Interviewer: The target is the bacterial regulatory protein MarR: MNQRKVIRCLRGLNCMVRRYTHSFAGRREVERLTGNNGWIIGYLADNDGIDIYQKTIEEHFMIARSTTSRILSSLEADGFIIRRSVDSDARLKKIELTDKSRAIREMMYMDIDSLERALLEGFSGRETYELVGYLDRMMENITRAHEQMQI

The starting design is a 68-residue minibinder: MKTEEEEEMEDFRLFVLLEYLRAVRRRREAQERGAPPNAPVKGYYFFAWLLLSPKSFLSAFRIWRRSR

Modelled complex:
């Protein structure tokens, strides 16, 4: 297999996946509702069951306190999050999704699920496992080669 | 001709796609072990905020570079 053909396929696939997400039913609505802050809703959704505080977000994303505070205040004012006191320490306020944001989560998870099904249509579980293994191996090969060039 | 910033953004999108595929593999492996059929597919911050939000990806890209 020509190496340029493999690299071209990976770039083309990434381009096609990106294009497909433009067709997500929830995408335009979520962008309209949240501006460019959908990543916080996604972060909170992915960490359901873990107490998340403003400091958690500051540290995880390495974002200044003032910037984080502005984003969270905007999301709270627009009804996407609430802050609730923790029983063990009333000064700590965990950040929780509202019903409005849980509806967004459901739309986005459905769209991402449909991408998975479209992307892997006709693939068996074994084929999917092997595909990801091949991609991991290519990443390992390039990482090792890059480290050797750094010497 | 692409700028260095445009190339970094393309690289970040590809990295996010690969991480998503790893998450898909983990879920399918769990299902094969008899885990519940609806074992969660965490959507890596809504698939890195849909691969397509340059302002949000630029912030996450800087975080990604520094933690590597």
């Amino acid at each position: 297999m020509n190496q340029r053909k493999v690299i071209r396929c990976l770039r083309g696939l990434n381009c096609m996946v990106r294009r497909y997400t433009h067709s997500f039913a929830g995408r335009r609505e979520v962008e309209r509702l949240t501006g460019n802050n959908g990543w916080i809703i996604g972060y909170l959704a992915d960490n359901d069951g873990i107490d998340i505080y403003q400091k958690t977000i500051e540290e995880h994303f390495m974002i200044a306190r003032s910037t984080t505070s502005r984003i969270l205040s905007s999301l709270e004012a627009d009804g996407f999050i609430i802050r609730r006191s923790v029983d063990s320490d009333a000064r700590l306020k965990k950040i929780e999704l509202t019903d409005k944001s849980r509806a967004i989560r459901e739309m986005m998870y459905m769209d991402i699920d449909s991408l998975e099904r479209a992307l892997l249509e006709g693939f068996s579980g074994r084929e999917t496992y092997e595909l990801v293994g091949y991609l991991d191996r290519m990443m390992e090969n390039i990482t090792r080669a890059h480290e050797q060039m750094q010497i | 001709m692409k700028t260095e910033e445009e190339e970094e953004m393309e690289d970040f999108r590809l990295f996010v796609l690969l991480e998503y595929l790893r998450a898909v593999r983990r879920r399918r492996e769990a299902q094969e072990r008899g885990a519940p059929p609806n074992a969660p597919v965490k959507g890596y911050y809504f698939f890195a905020w849909l691969l397509l939000s340059p302002k949000s990806f630029l912030s996450a890209f800087r975080i990604w570079r520094r933690s590597r």

What is the site like?

Designer: It is mostly helical, mixing nonpolar target residues such as Trp39, Met108 and Ile112 with charged ones such as Arg18, Asp46 and Asp136. All structures and outcomes here come from prediction, so real binding may differ.

Interviewer: What does Arg13→Gln/Leu21→Asn do to the binder?

Designer: Arg13 lies against the target's like-charged Arg18, while Leu21 grazes target Leu119, Val132 and Leu135. The mutant scores above the start and becomes the baseline. The pose shifts, with Gln13 meeting target Asn14 and Asn21 hydrogen-bonding to Val132's backbone. Relieving repulsion may help, but neither substitution is tested alone here.

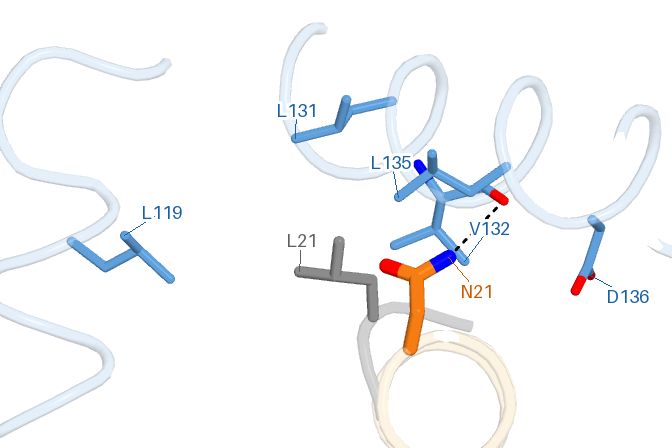
Leu21→Asn near target Val132, Leu135 and Asp136, with the old side chain gray, the new orange and target residues blue. These views use one predicted model apiece and draw its polar contacts as dashes; the text counts only contacts that most of the models share.

Interviewer: And Val41→Phe?

Designer: This loop valine only brushes target Asp46. Predicted affinity is far lower, and no reliable pose emerges. So faint a contact doesn't explain the loss.

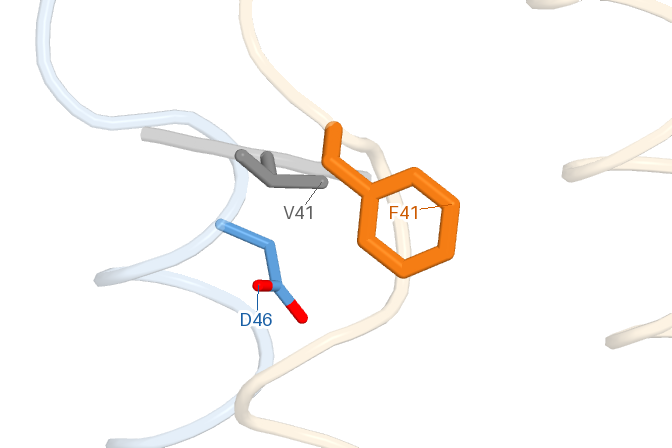
Val41→Phe beside target Asp46.

Interviewer: What about Ser59→Asp, in the third helix?

Designer: Serine hydrogen-bonds to the backbone of target Asn36 and touches Trp39. The mutant scores below the baseline. Aspartate rests against Asn36 without that bond, perhaps because it cannot donate one.

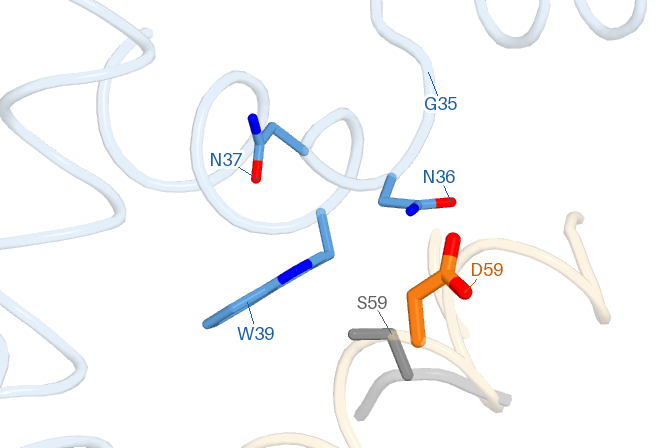
Ser59→Asp near target Asn36 and Trp39.

Interviewer: How does Leu14→Ala fare?

Designer: Leu14, in the first helix, contacts target Leu10. With alanine, predicted affinity is lower and the placement uncertain. A methyl group probably supplies too little nonpolar surface.

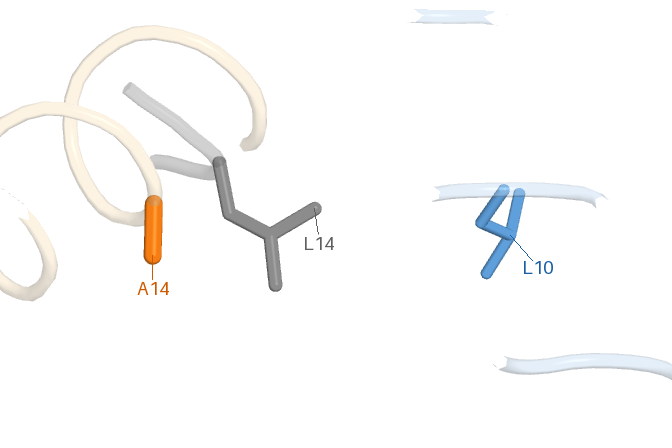
Leu14→Ala beside target Leu10.

Interviewer: And Ser59→Trp?

Designer: This again replaces the serine bonded to target Asn36, and it scores below the baseline. Tryptophan reaches target Trp39 and Ile63 but loses the bond, suggesting that extra packing cannot replace a small donor.

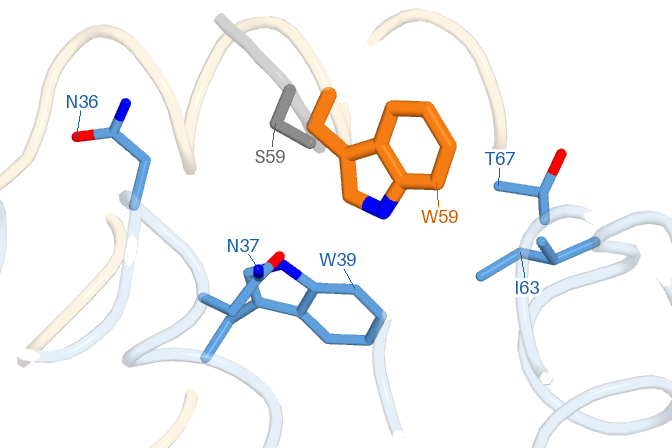
Ser59→Trp among target Asn36, Trp39 and Ile63.

Interviewer: What happens with Lys55→Asp?

Designer: Lys55, in the third helix, lies against target Glu31 and Gly35, its backbone bonding to Glu31. Predicted affinity is much lower, with no dependable pose. Placing an acid beside Glu31 likely causes repulsion.

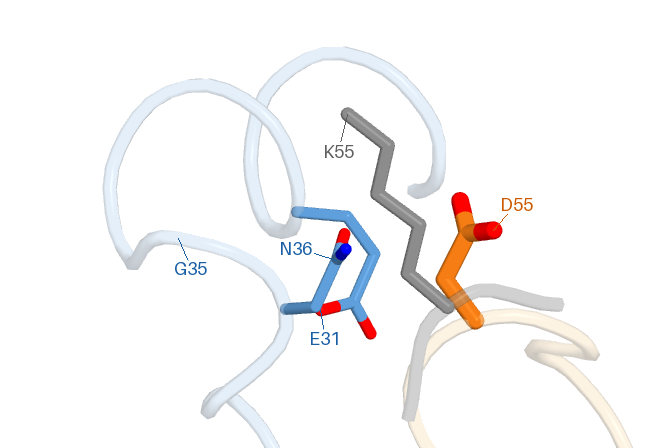
Lys55→Asp near target Glu31 and Gly35.

Interviewer: And Leu52→Arg, in the second helix?

Designer: Leucine nestles against target Thr21 and Met108. The mutant scores far below the baseline and finds no convincing placement. A long, charged side chain presumably suits this largely nonpolar spot poorly.

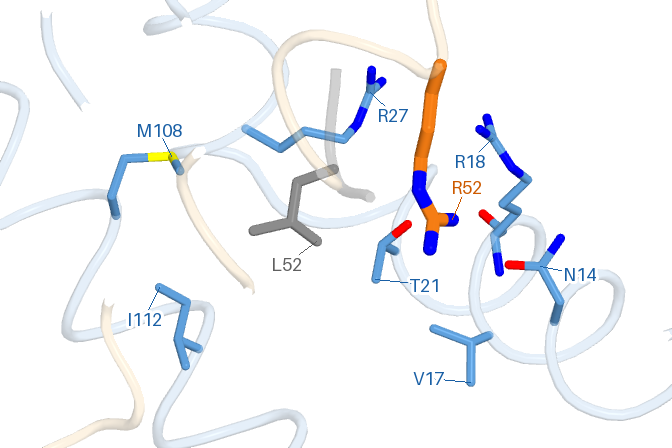
Leu52→Arg, laid onto the earlier pose, near target Thr21 and Met108.

Interviewer: What does Arg22→Gln change?

Designer: Arg22, in the first helix, forms a salt bridge with target Asp136 and touches Met139. Predicted affinity is lower. Glutamine keeps the Met139 contact, so the missing charge pair is the likely cost.

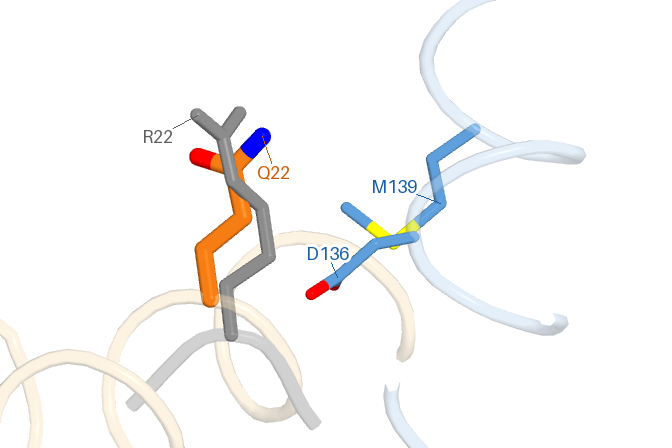
Arg22→Gln beside target Asp136 and Met139.

Interviewer: How about Tyr45→Leu?

Designer: Early in the second helix, Tyr45 contacts target Gly42, Ala45, Arg105, Tyr109 and Ile112, and its backbone bonds to Asp46. This mutant scores above the baseline and replaces it. Leucine retains Gly42, Tyr109 and the backbone bond, while binder Asn38 and Tyr44 gain contact with Tyr109. A smaller nonpolar residue may let its neighbours settle closer.

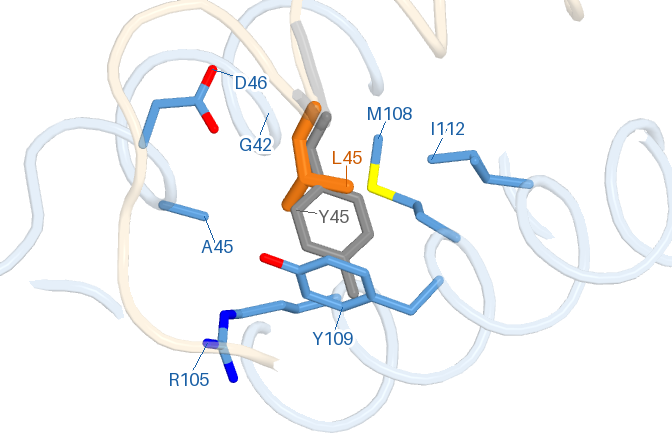
Tyr45→Leu among target Gly42, Asp46 and Tyr109.

Interviewer: And Leu45→His?

Designer: That replaces the leucine against target Gly42 and Tyr109. Predicted affinity is far lower, and the pose becomes unreliable. Since leucine also beats tyrosine, this spot seems to prefer a compact hydrocarbon to a ring with polar atoms.

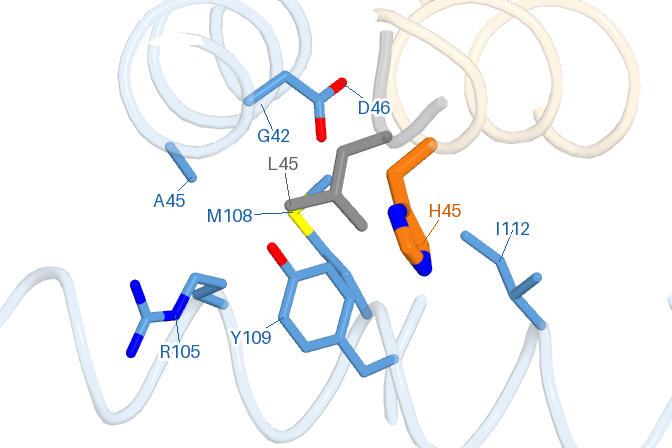
Leu45→His near target Gly42 and Tyr109.

Interviewer: What comes of Pro40→Glu?

Designer: The loop proline rests on target Asp46 and Asp48. Glutamate scores far below the baseline, without a trustworthy pose. It probably repels both acids and may loosen the loop.

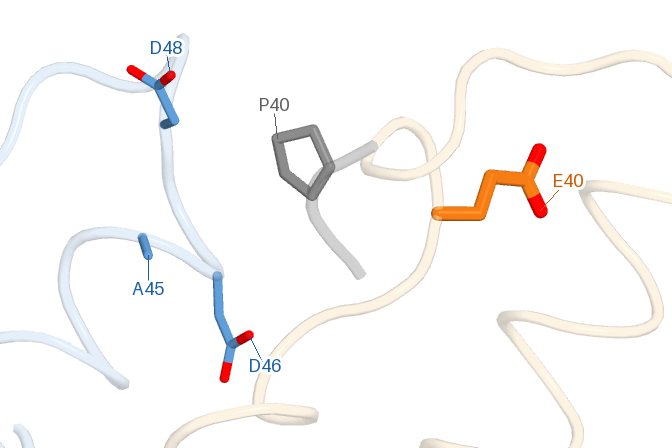
Pro40→Glu, laid onto the earlier pose, beside target Asp46 and Asp48.

Interviewer: And its neighbour, Ala39→Leu?

Designer: Alanine scarcely reaches target Tyr109. The mutant's predicted affinity is lower. Leucine finds no consistent partner, and the contacts offer no clear explanation.

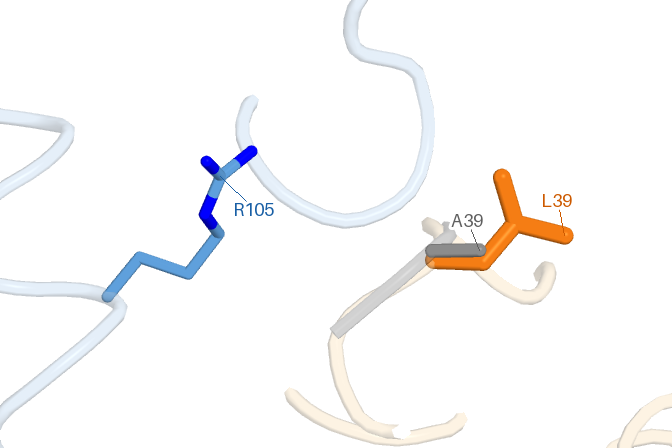
Ala39→Leu near target Arg105.

Interviewer: What about Trp49→Val?

Designer: From the second helix, Trp49 spans target Arg27, Val30 and Met108. Valine scores far below the baseline. It touches target Gly38, Trp39 and Met108, but probably cannot fill the space the broad ring occupies.

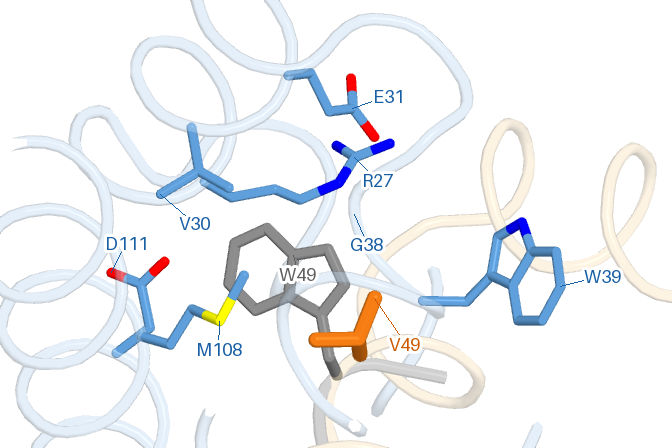
Trp49→Val among target Arg27, Val30, Trp39 and Met108.

Interviewer: How does Phe46→His do?

Designer: Phe46, in the same helix, sits against target Trp39, Tyr43 and Phe61, with a backbone bond to Asp46. Predicted affinity is higher, making this the new baseline. Histidine keeps those contacts and adds a hydrogen bond to Trp39's backbone, which plausibly explains the gain.

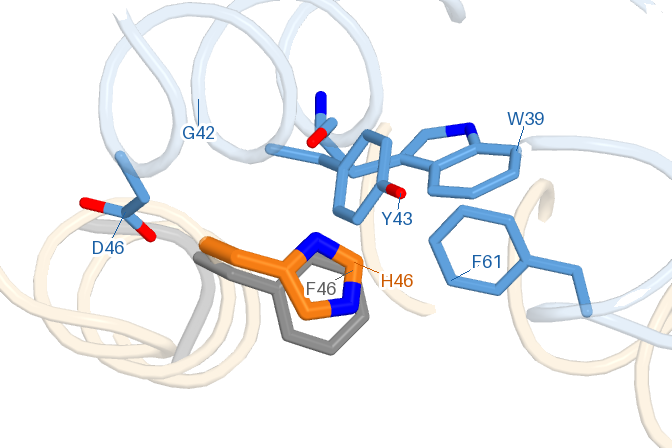
Phe46→His among target Trp39, Tyr43 and Phe61.

Interviewer: And Tyr44→Thr/Ser59→Ala?

Designer: Tyr44 leans on target Tyr109 and bonds through its backbone to Asp46, while Ser59 now hydrogen-bonds to target Asn36 and Trp39. The pair scores far below the baseline. The pose moves, leaving Thr44 and Ala59 only skimming Asp46 and Asn36 respectively. Either loss could be responsible.

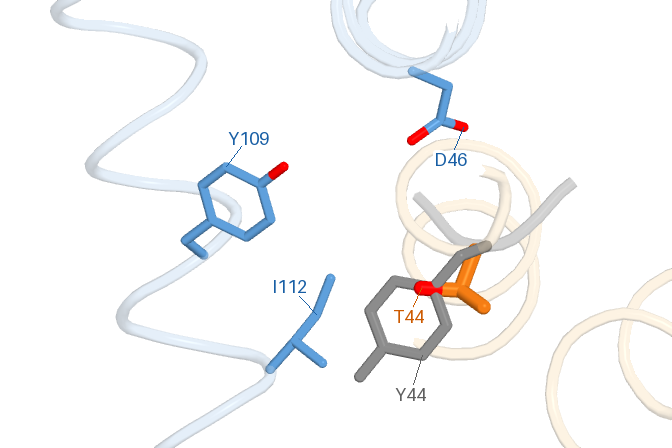
Tyr44→Thr near target Asp46, Tyr109 and Ile112.

Interviewer: What does Ser53→Asn/Pro54→Tyr do?

Designer: Where the third helix begins, Ser53 hydrogen-bonds to target Glu31 and Pro54 touches target Arg27. Predicted affinity is much lower, with no credible pose. Larger residues may disrupt the turn, though their effects can't be separated.

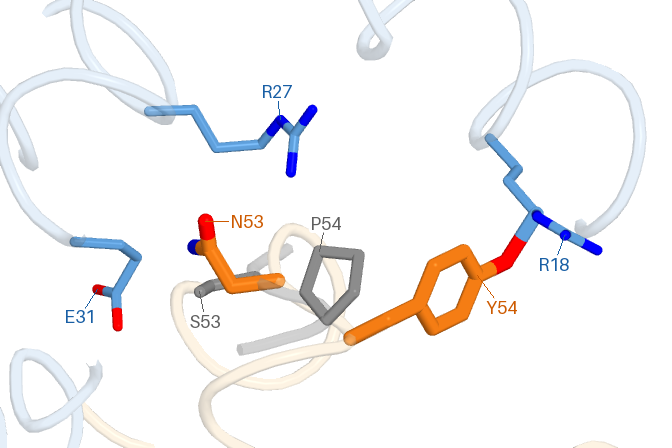
Ser53→Asn/Pro54→Tyr near target Arg18, Arg27 and Glu31.

Interviewer: And Asn21→Leu?

Designer: Asn21 currently hydrogen-bonds to target Asp136. Restoring leucine scores above the baseline and is kept. It only grazes target Leu119, Val132 and Leu135, while binder Gln13 gains contacts with target Asn14 and Arg18. Leucine may suit its nonpolar surroundings better, hinting that Gln13 drives the earlier paired gain.

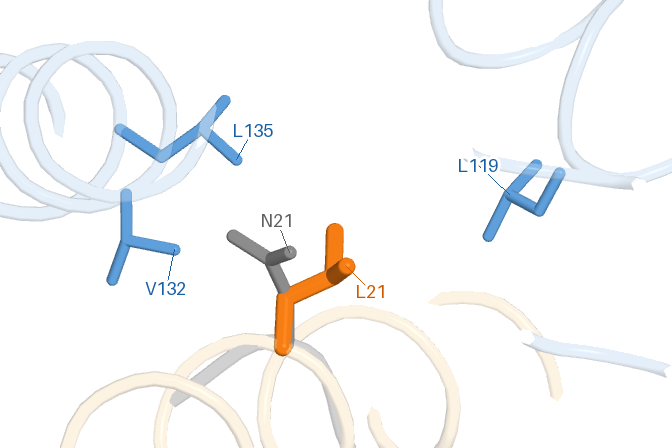
Asn21→Leu near target Leu119, Val132 and Leu135, with the old binder laid onto the new pose.

Interviewer: Which design is best overall?

Designer: That last mutant, carrying Arg13→Gln/Tyr45→Leu/Phe46→His. It scores far above the start, with a confidently predicted interface: MKTEEEEEMEDFQLFVLLEYLRAVRRRREAQERGAPPNAPVKGYLHFAWLLLSPKSFLSAFRIWRRSR

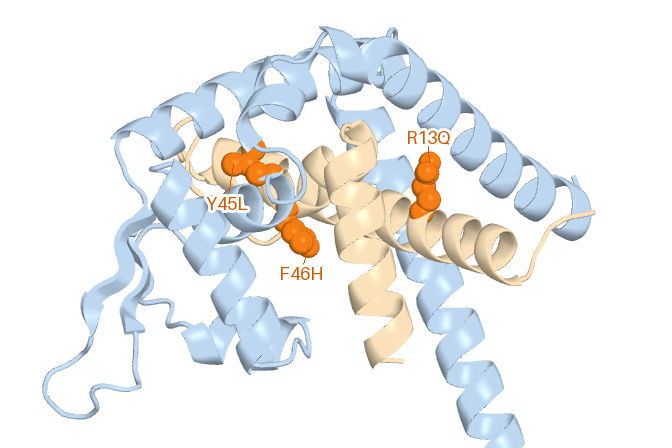
The final complex, with the target pale blue, the binder pale orange and side chains that differ from the start as orange spheres.

Interviewer: What does this target want from a binder?

Designer: In the second helix, the predictions favor compact, nonpolar Leu45 against target Gly42 and Tyr109, and a hydrogen-bonding ring, His46, beside target Trp39. They also favor bulky Trp49 near target Met108 and nonpolar Leu52 against target Thr21. Backbone bonds from binder residues 43 to 46 hold target Asp46.

In the first helix, they favor leucines at 14 and 21, Arg22 paired with target Asp136, and probably neutral Gln13 near target Arg18. In the third, position 59 does best as a small, polar serine.

They argue against acids at binder positions 40 and 55, which face target acids, and against extra bulk at loop positions 39 and 41. Avoid too a charge at 52, a polar ring at 45, or a small residue at 49.